The target was the retrovirus-related Pol polyprotein from transposon TNT 1-94 of Homburgvirus, possibly a single domain of it: MQENNLSLVVRKLHDDIEDLETRILGLTGIVEEDTIQELLELLAPVYEAEIFIRGYAAKDLDNHVK

The starting binder was a 117-residue nanobody (VHH): EVQLVESGGGLVQPGGSLTLSCAASGFLVDDSITAWYRQAPGKKRELVAFIRSGGRTNYMDSVKGRFTISRDNAKNSVYLQMNSLRAEDTAVYYCAALNSGLGRLSWGQGTLVTVSS

Here is the predicted structure of the unmutated complex.
């Protein structure tokens, strides 16, 4: 089984992003719906970083399969 | 286009059970957070339960032990099993999905659950 540090970090990052998303969703009924949507939109650079590192991790894993 | 269609609402007696279904299209339920919300007349909408992409679930305190959220990836659907229903559970129930990567909630049209003697 090939498992590298980068792939594990990427999975942890995804879980952490979802933790944050679920905490924002938990504000339903506490703040206005527009505020919830604004908070979710502030995650845009985090989503971009996740996409970037996933591509990097996929390339790294492919190099090890050779 | 993202769509969510709820079904399974109806009239049920206190102590009864009901299963709500949410059929999703335009995205994969195993690749997003899907949630059930409810809104009773004259009250603010509240988060009832959610299921994450990896399958982990969470519930509001008042429904823990009575409600179970689950999903069927083959049918691209999410369910809410409601047991031991109470009058306080009467509400319109909405399915919602957060499409990871876009930061947008998408909503269904709602299904009415009435718990009454």
């Amino acid at each position: 089984m090939q498992e590298n540090n980068l792939s594990l970090v990427v999975r942890k990052l995804h879980d952490d992003i979802e933790d944050l998303e679920t905490r924002i969703l938990g504000l339903t009924g506490i703040v206005e719906e527009d505020t919830i949507q604004e908070l979710l939109e502030l995650l845009a650079p985090v989503y971009e970083a996740e996409i970037f590192i996933r591509g990097y991790a996929a390339k790294d894993l492919d190099n090890h399969v050779k | 286009e993202v769509q969510l269609v709820e079904s399974g609402g109806g009239l049920v007696q206190p102590g009864g059970s009901l299963t709500l279904s949410c059929a999703a299209s335009g995205f994969l339920v195993d690749d997003s957070i899907t949630a059930w919300y409810r809104q009773a007349p004259g009250k603010k909408r509240e988060l009832v339960a959610f299921i994450r992409s990896g399958g982990r679930t969470n519930y509001m305190d008042s429904v823990k032990g009575r409600f179970t959220i689950s999903r069927d990836n083959a049918k691209n659907s999410v369910y809410l099993q409601m047991n031991s229903l109470r009058a306080e559970d009467t509400a319109v129930y909405y399915c919602a999905a957060l499409n990871s990567g876009l930061g947008r909630l998408s909503w269904g049209q709602g299904t009415l659950v009435t718990v009454s003697s």

Residues were numbered sequentially along each chain, without an antibody scheme. The site was mostly helical, with an acidic patch (target Asp15, Glu18, Asp19 and Glu21) beside a less polar surface (target Thr22, Leu25 and Leu40). The binder approached it with all three CDRs and part of its framework. All structures and outcomes were computed, and none was measured.

The first design was I33N+R56K+G103V. Binder Ile33 had rested against target Glu18 and Glu21, binder Arg56 had formed a salt bridge with target Asp19, and the backbone of binder Gly103 had hydrogen-bonded to target Gln37. Weaker binding than the start was computed. No reliable pose emerged, and the three effects could not be separated.

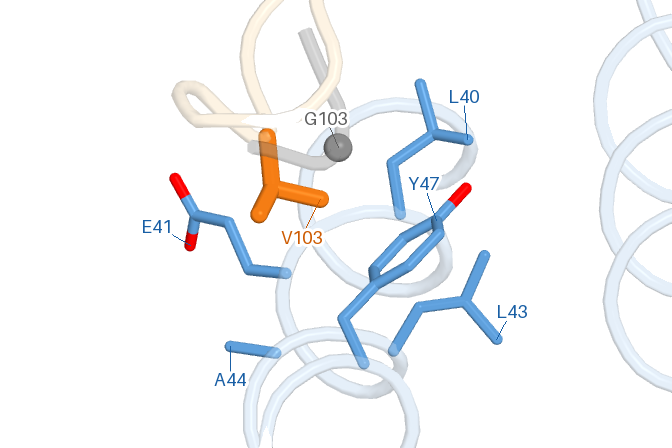
G103V near target Leu40, Glu41, Ala44 and Tyr47, with the old side chain gray, the new one orange and target residues blue. Only one of the repeated predictions is pictured each time, with dashes for its possible hydrogen bonds; the description keeps to bonds found in a majority of the models.

R104E reversed the charge of a CDR3 residue that had only grazed target Gln37. The prediction suggested poorer binding than the start. The pose was uncertain, although an added carboxylate might be unwelcome on so acidic a target.

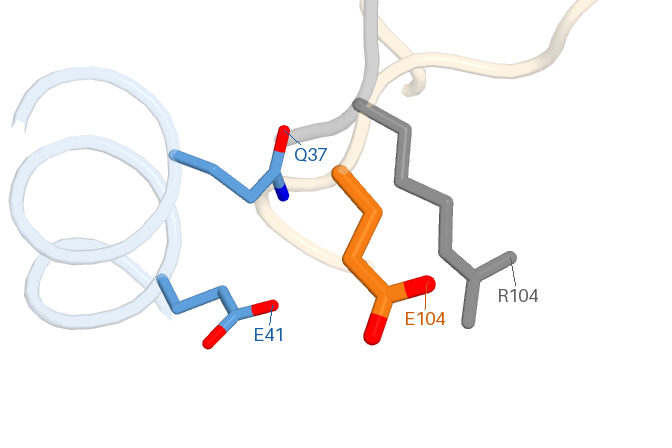
R104E beside target Gln37 and Glu41.

R56Y+L105I replaced the arginine paired with target Asp19 and the CDR3 leucine lying against target Leu25 and Leu40. The predicted effect on binding was negative. The variant could not be placed with confidence; either the missing charge or the altered branching could have been responsible.

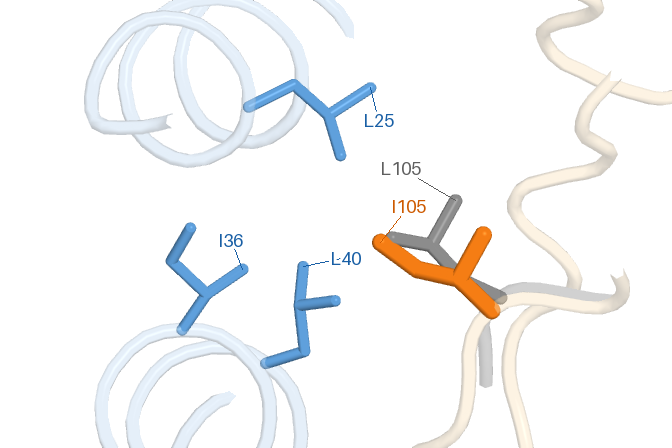
L105I, laid onto the earlier pose, with target Leu25, Ile36 and Leu40.

I33L+R52S+L105R altered two of those packing residues together with binder Arg52 in CDR2, which had formed salt bridges with target Glu18 and Asp19. Binding was computed to be weaker than for the start. No dependable pose was obtained, but removing the salt bridges and putting a charge beside target Leu25 and Leu40 were both plausible costs.

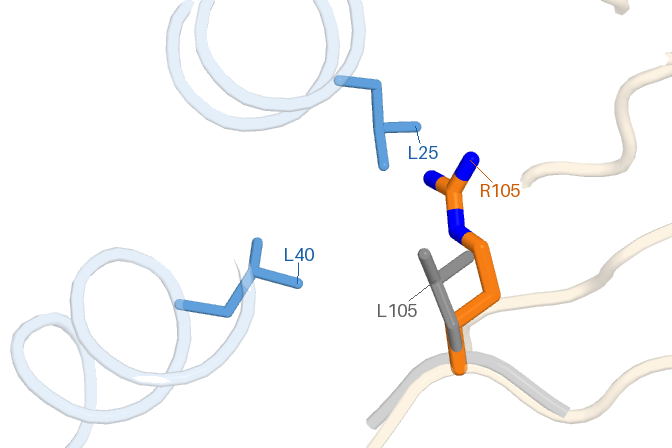
L105R, laid onto the earlier pose, with target Leu25 and Leu40.

F50H+L98S+G101V changed binder Phe50, which had touched target Thr22, binder Leu98, which had touched target Glu21 and Leu40, and binder Gly101, which had brushed target Tyr47. Modelling suggested essentially unchanged binding, and the start remained the running best. Without a reliable pose, this tolerance went unexplained.

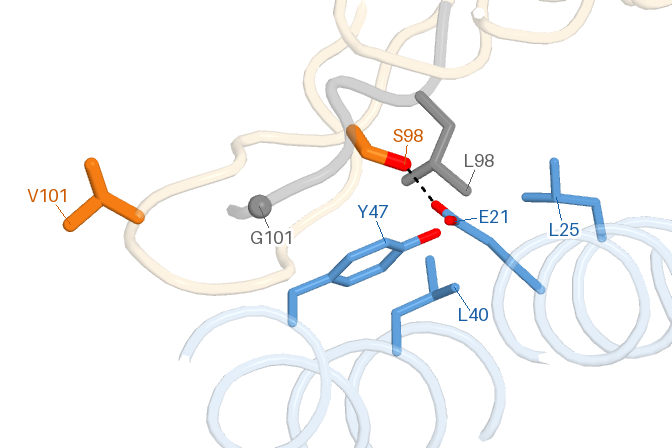
L98S+G101V among target Glu21, Leu25, Leu40 and Tyr47.

L98V shortened the CDR3 side chain that had lain against target Glu21 and Leu40. Its predicted effect was strongly positive, and it became the running best. Binder Val98 kept both contacts. Elsewhere, binder Asp31 gained a salt bridge with target Arg54 and binder Ser100 a hydrogen bond to target Glu50, while binder Arg52 and Gly103 lost their links to target Thr22 and Gln37, respectively. The compact, β-branched valine may have let the loops settle differently while preserving nonpolar packing.

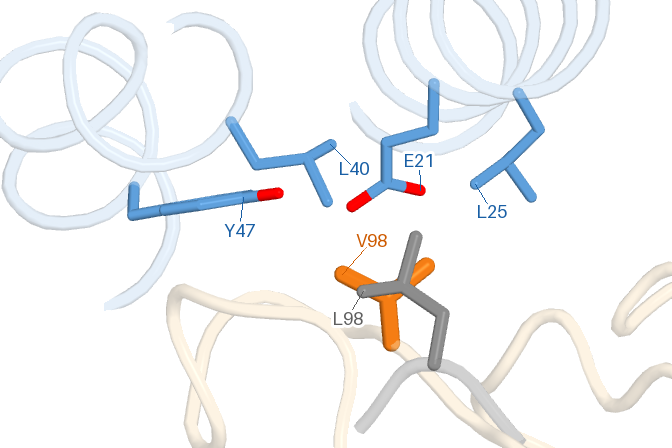
L98V among target Glu21, Leu25, Leu40 and Tyr47.

On that background, I33V+F50Y changed the CDR1 isoleucine against target Glu18 and Glu21 and the CDR2 ring against target Thr22. Tighter binding was computed, and both substitutions were carried forward. Binder Val33 now met target Glu18 and Thr22, and binder Tyr50 stayed on that threonine, which binder Arg52 also regained. Binder Val98 moved from target Leu40 to Leu25, and binder Ser100 from target Glu50 to Glu21. A closer fit around the threonine was a possible explanation, but neither substitution could be credited alone.

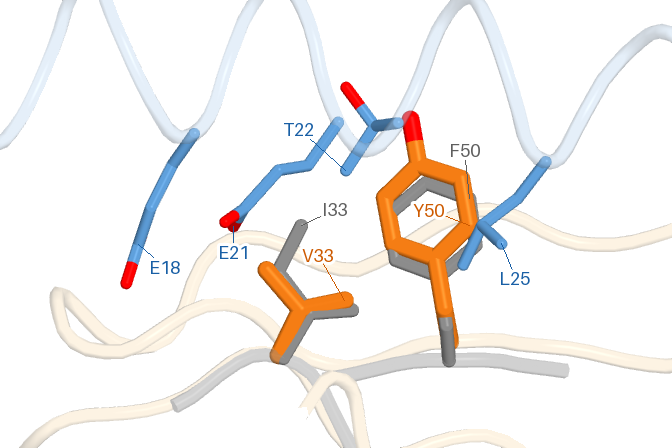
I33V+F50Y with target Glu18, Glu21, Thr22 and Leu25.

S32I+R52Y replaced binder Ser32, which had scarcely reached target Glu18, and binder Arg52, which had paired with target Glu18 and Asp19 and hydrogen-bonded to the backbone of target Asp15. The calculation suggested poorer binding than the running best. Binder Ile32 remained peripheral, while binder Tyr52 kept the packing and hydrogen-bonded to target Asp19 and Thr22. A neutral ring probably could not replace a cation among these carboxylates, although the design did not isolate that change.

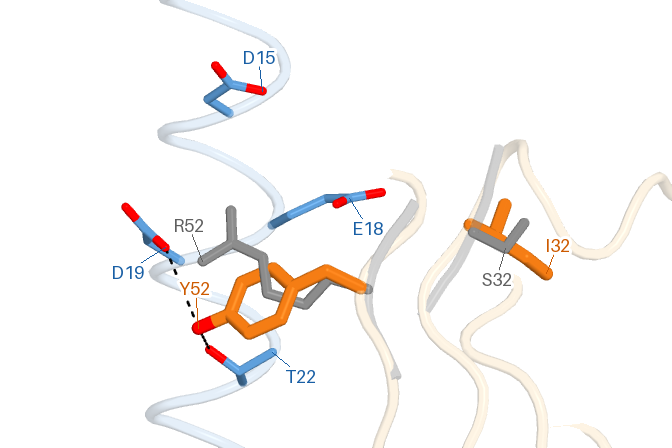
S32I+R52Y with target Asp15, Glu18, Asp19 and Thr22.

R104K exchanged one cation for another where the binder had lightly touched target Gln37 and Leu40. The modelled effect was neutral, and arginine was retained. Lysine made the same marginal contacts. Taken with R104E, this suggested that charge mattered more here than shape.

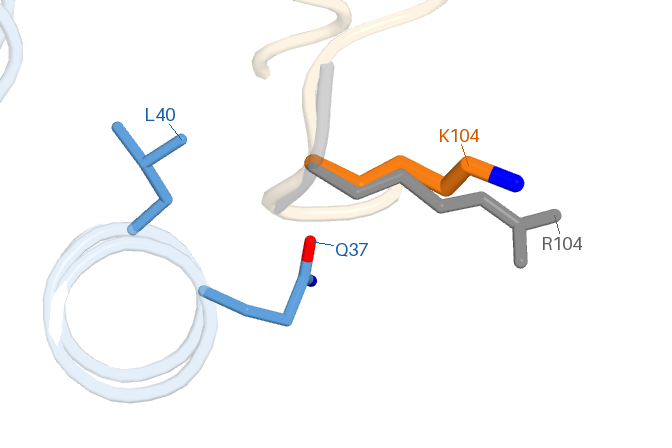
R104K beside target Gln37 and Leu40.

S100V replaced a CDR3 serine that had hydrogen-bonded to target Glu21 and leaned on target Tyr47. Weaker binding was computed for this design. Valine still met the tyrosine but had no hydroxyl for the glutamate, so the lost polar contact was the likely cost.

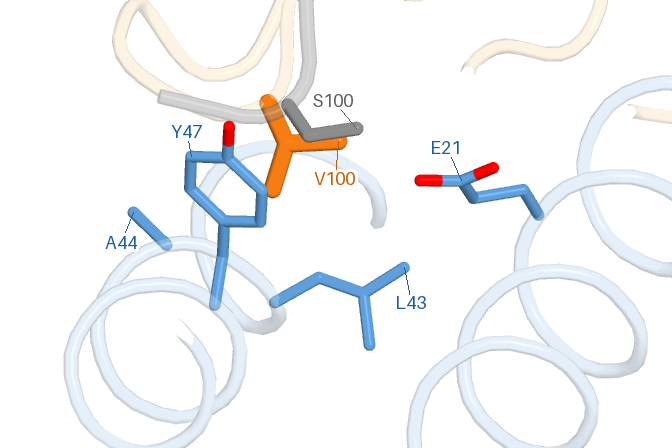
S100V with target Glu21, Leu43, Ala44 and Tyr47.

S53N+R56Y altered two CDR2 residues, the serine hydrogen-bonded to target Glu18 through both side chain and backbone, and the arginine paired with target Asp19. The prediction pointed to much poorer binding. Binder Asn53 kept the backbone bond, but its side chain met target His14 and Asp15 instead, and binder Tyr56 found no stable partner. Giving up two interactions with the acidic patch probably outweighed the gains, which included a hydrogen bond from binder Tyr37 to target Thr28.

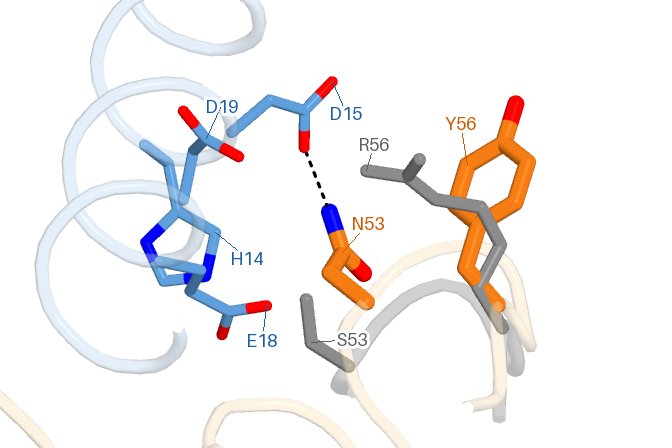
S53N+R56Y with target His14, Asp15, Glu18 and Asp19.

D31N+V33I+Y50F neutralized binder Asp31, which in the running best only skimmed target His14 and Glu18, and restored the starting residues at two positions facing target Glu18 and Thr22. The predicted effect was strongly negative. Binder Asn31 and Phe50 touched what their predecessors had, while binder Ile33 shifted from target Thr22 to Glu21. Binder Gly103 lost a backbone bond to target Gln37, present again in the running best, and binder Arg104 gained a salt bridge with target Glu41. Undoing the earlier pair presumably contributed, as might removing a charge able to pair with target Arg54, but the contacts did not explain the size of the loss.

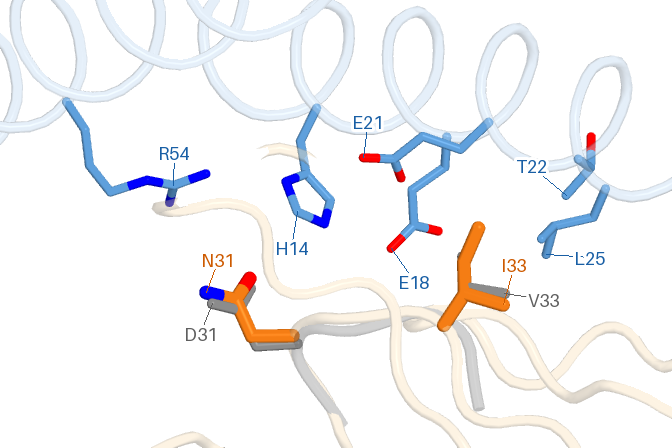
D31N+V33I with target His14, Glu18, Glu21, Thr22 and Arg54.

S32N+S100K+G103A changed the serine at the edge of target Glu18, the serine contacting target Glu21 and Tyr47, and the glycine whose backbone bonded to target Gln37 and Glu41. Binding was computed to be tighter, making this the running best. Binder Lys100 gave up target Glu21 but stayed on Tyr47, formed a salt bridge with target Glu50 and hydrogen-bonded to target His14. Binder Ala103 kept both backbone bonds and added packing against target Ala44 and Tyr47. Binder Asn32 remained marginal, and binder Val98 left target Leu25. The long cation and the added methyl group were the likeliest contributors, though neither was tested alone.

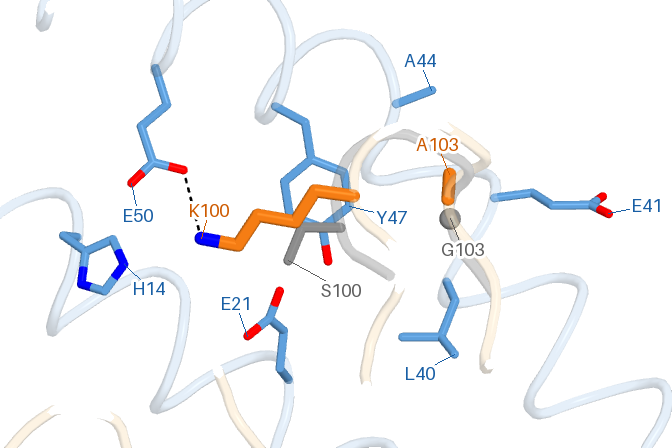
S100K+G103A with target His14, Glu21, Glu41, Ala44, Tyr47 and Glu50.

V33I+R52G enlarged the valine against target Glu18 and Thr22 and removed the arginine side chain, which by then formed salt bridges with target Asp15, Glu18 and Asp19. Modelling suggested poorer binding. Binder Ile33 added contact with target Glu21, but binder Gly52 hardly reached target Glu18, and binder Tyr37 came away from target Thr28. The missing salt bridges seemed the most probable cause.

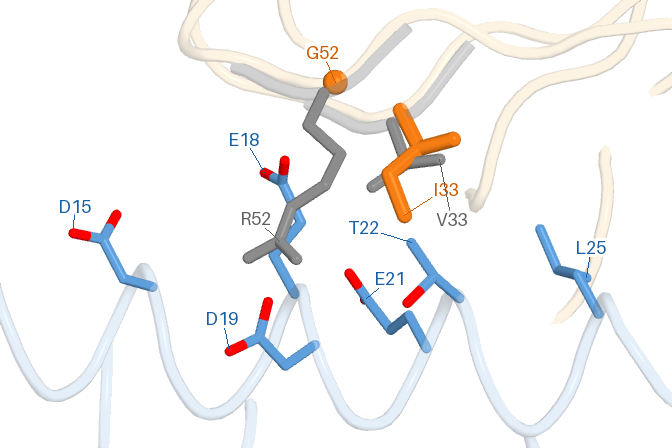
V33I+R52G with target Asp15, Glu18, Asp19, Glu21 and Thr22.

R52G alone removed the same arginine from those carboxylates and from target Thr22. The computed effect was negative. Glycine again made only a glancing contact with target Glu18. This substitution was therefore sufficient for a loss, presumably because it took away both charge and packing.

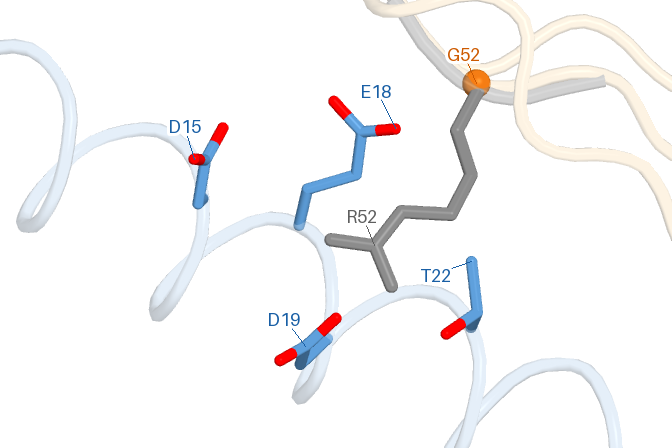
R52G opposite target Asp15, Glu18, Asp19 and Thr22.

R52Y put an aromatic ring in place of that arginine in the acidic patch. Weaker binding was predicted. Binder Tyr52 still lay against target Glu18, Asp19 and Thr22 and hydrogen-bonded to the threonine, but the salt bridges were gone, and binder Lys100 sat close to the like charge of target Arg54. Bulk and hydrogen bonding apparently did not make up for the positive charge.

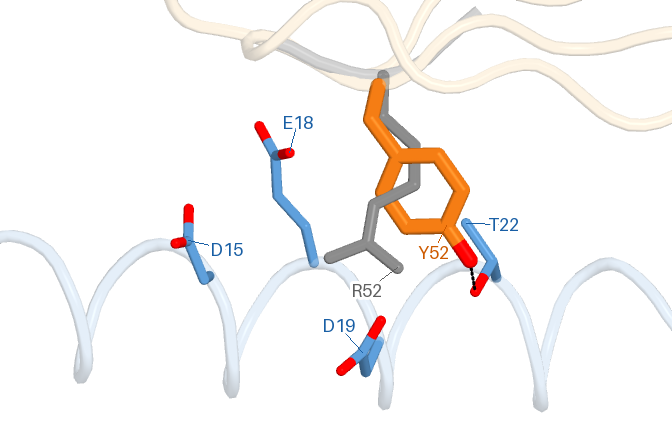
R52Y opposite target Asp15, Glu18, Asp19 and Thr22.

V33Y introduced a large ring where valine had fitted against target Glu18 and Thr22. The calculation suggested far poorer binding. Binder Tyr33 lay on target Thr22 and Leu25 instead. Binder Asp31 lost its bonds to target His14 and Arg54, and binder Leu47 left target Leu25, while framework residues Tyr37, Lys44 and Arg45 made new contacts with target Leu25, Gly29 and Thr28, respectively. The ring seemed too large for the space and may have tilted the nanobody toward its framework.

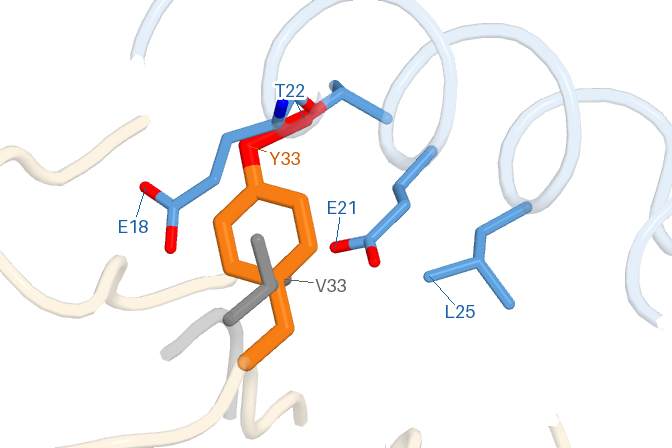
V33Y with target Glu18, Glu21, Thr22 and Leu25.

A103V enlarged the CDR3 alanine that had nestled against target Ala44 and Tyr47 while its backbone bonded to target Gln37 and Glu41. The predicted effect was negative. Valine kept the packing and the bond to the glutamine, and touched target Glu41, but lost the backbone-to-backbone bond with it. The branched side chain probably held the loop slightly away from the helix.

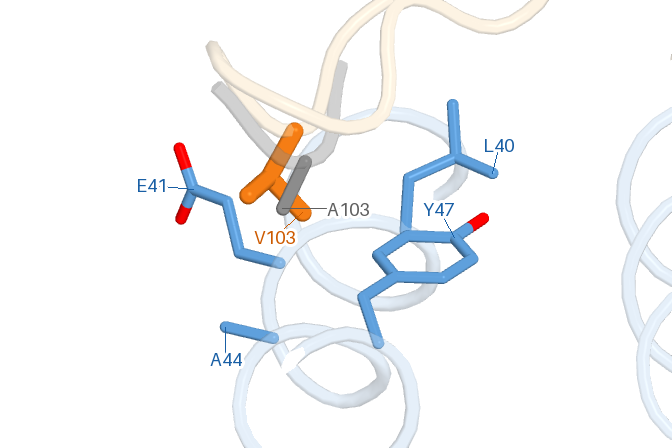
A103V with target Leu40, Glu41, Ala44 and Tyr47.

The best design overall carried S32N+I33V+F50Y+L98V+S100K+G103A, had a confidently modelled interface and was predicted to bind far better than the start: EVQLVESGGGLVQPGGSLTLSCAASGFLVDDNVTAWYRQAPGKKRELVAYIRSGGRTNYMDSVKGRFTISRDNAKNSVYLQMNSLRAEDTAVYYCAAVNKGLARLSWGQGTLVTVSS

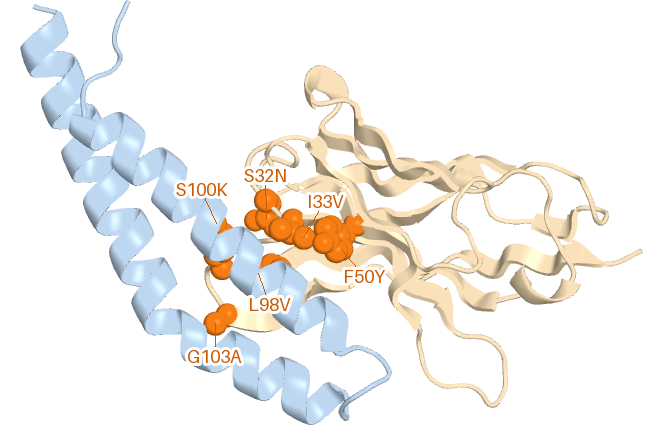
The whole final complex, with the target pale blue, the binder pale orange and the side chains that differ from the start as orange spheres.

The predictions favored a binder that met the target's acidic patch with positive charge and hydrogen-bond donors from CDR2. The evidence was clearest for binder Arg52, which engaged target Asp15, Glu18 and Asp19. Binder Ser53 and Arg56 supported it, although they were changed only in combinations. Small nonpolar side chains were preferred where the binder lay close to the helices: valine at 33 against target Glu18 and Thr22, valine at 98 against target Glu21, and alanine at 103 against target Ala44 and Tyr47, with its backbone free to bond to the helix. In the best model, binder Lys100 and Asp31 added salt bridges with target Glu50 and Arg54, respectively, while binder Tyr37, Leu47, Tyr50 and Leu105 covered the surface formed by target Thr22, Leu25 and Thr28. The predictions disfavored an uncharged residue at binder position 52, a bulky ring at 33, the longer leucine at 98, valine at 100 or 103, and an acidic residue at 104.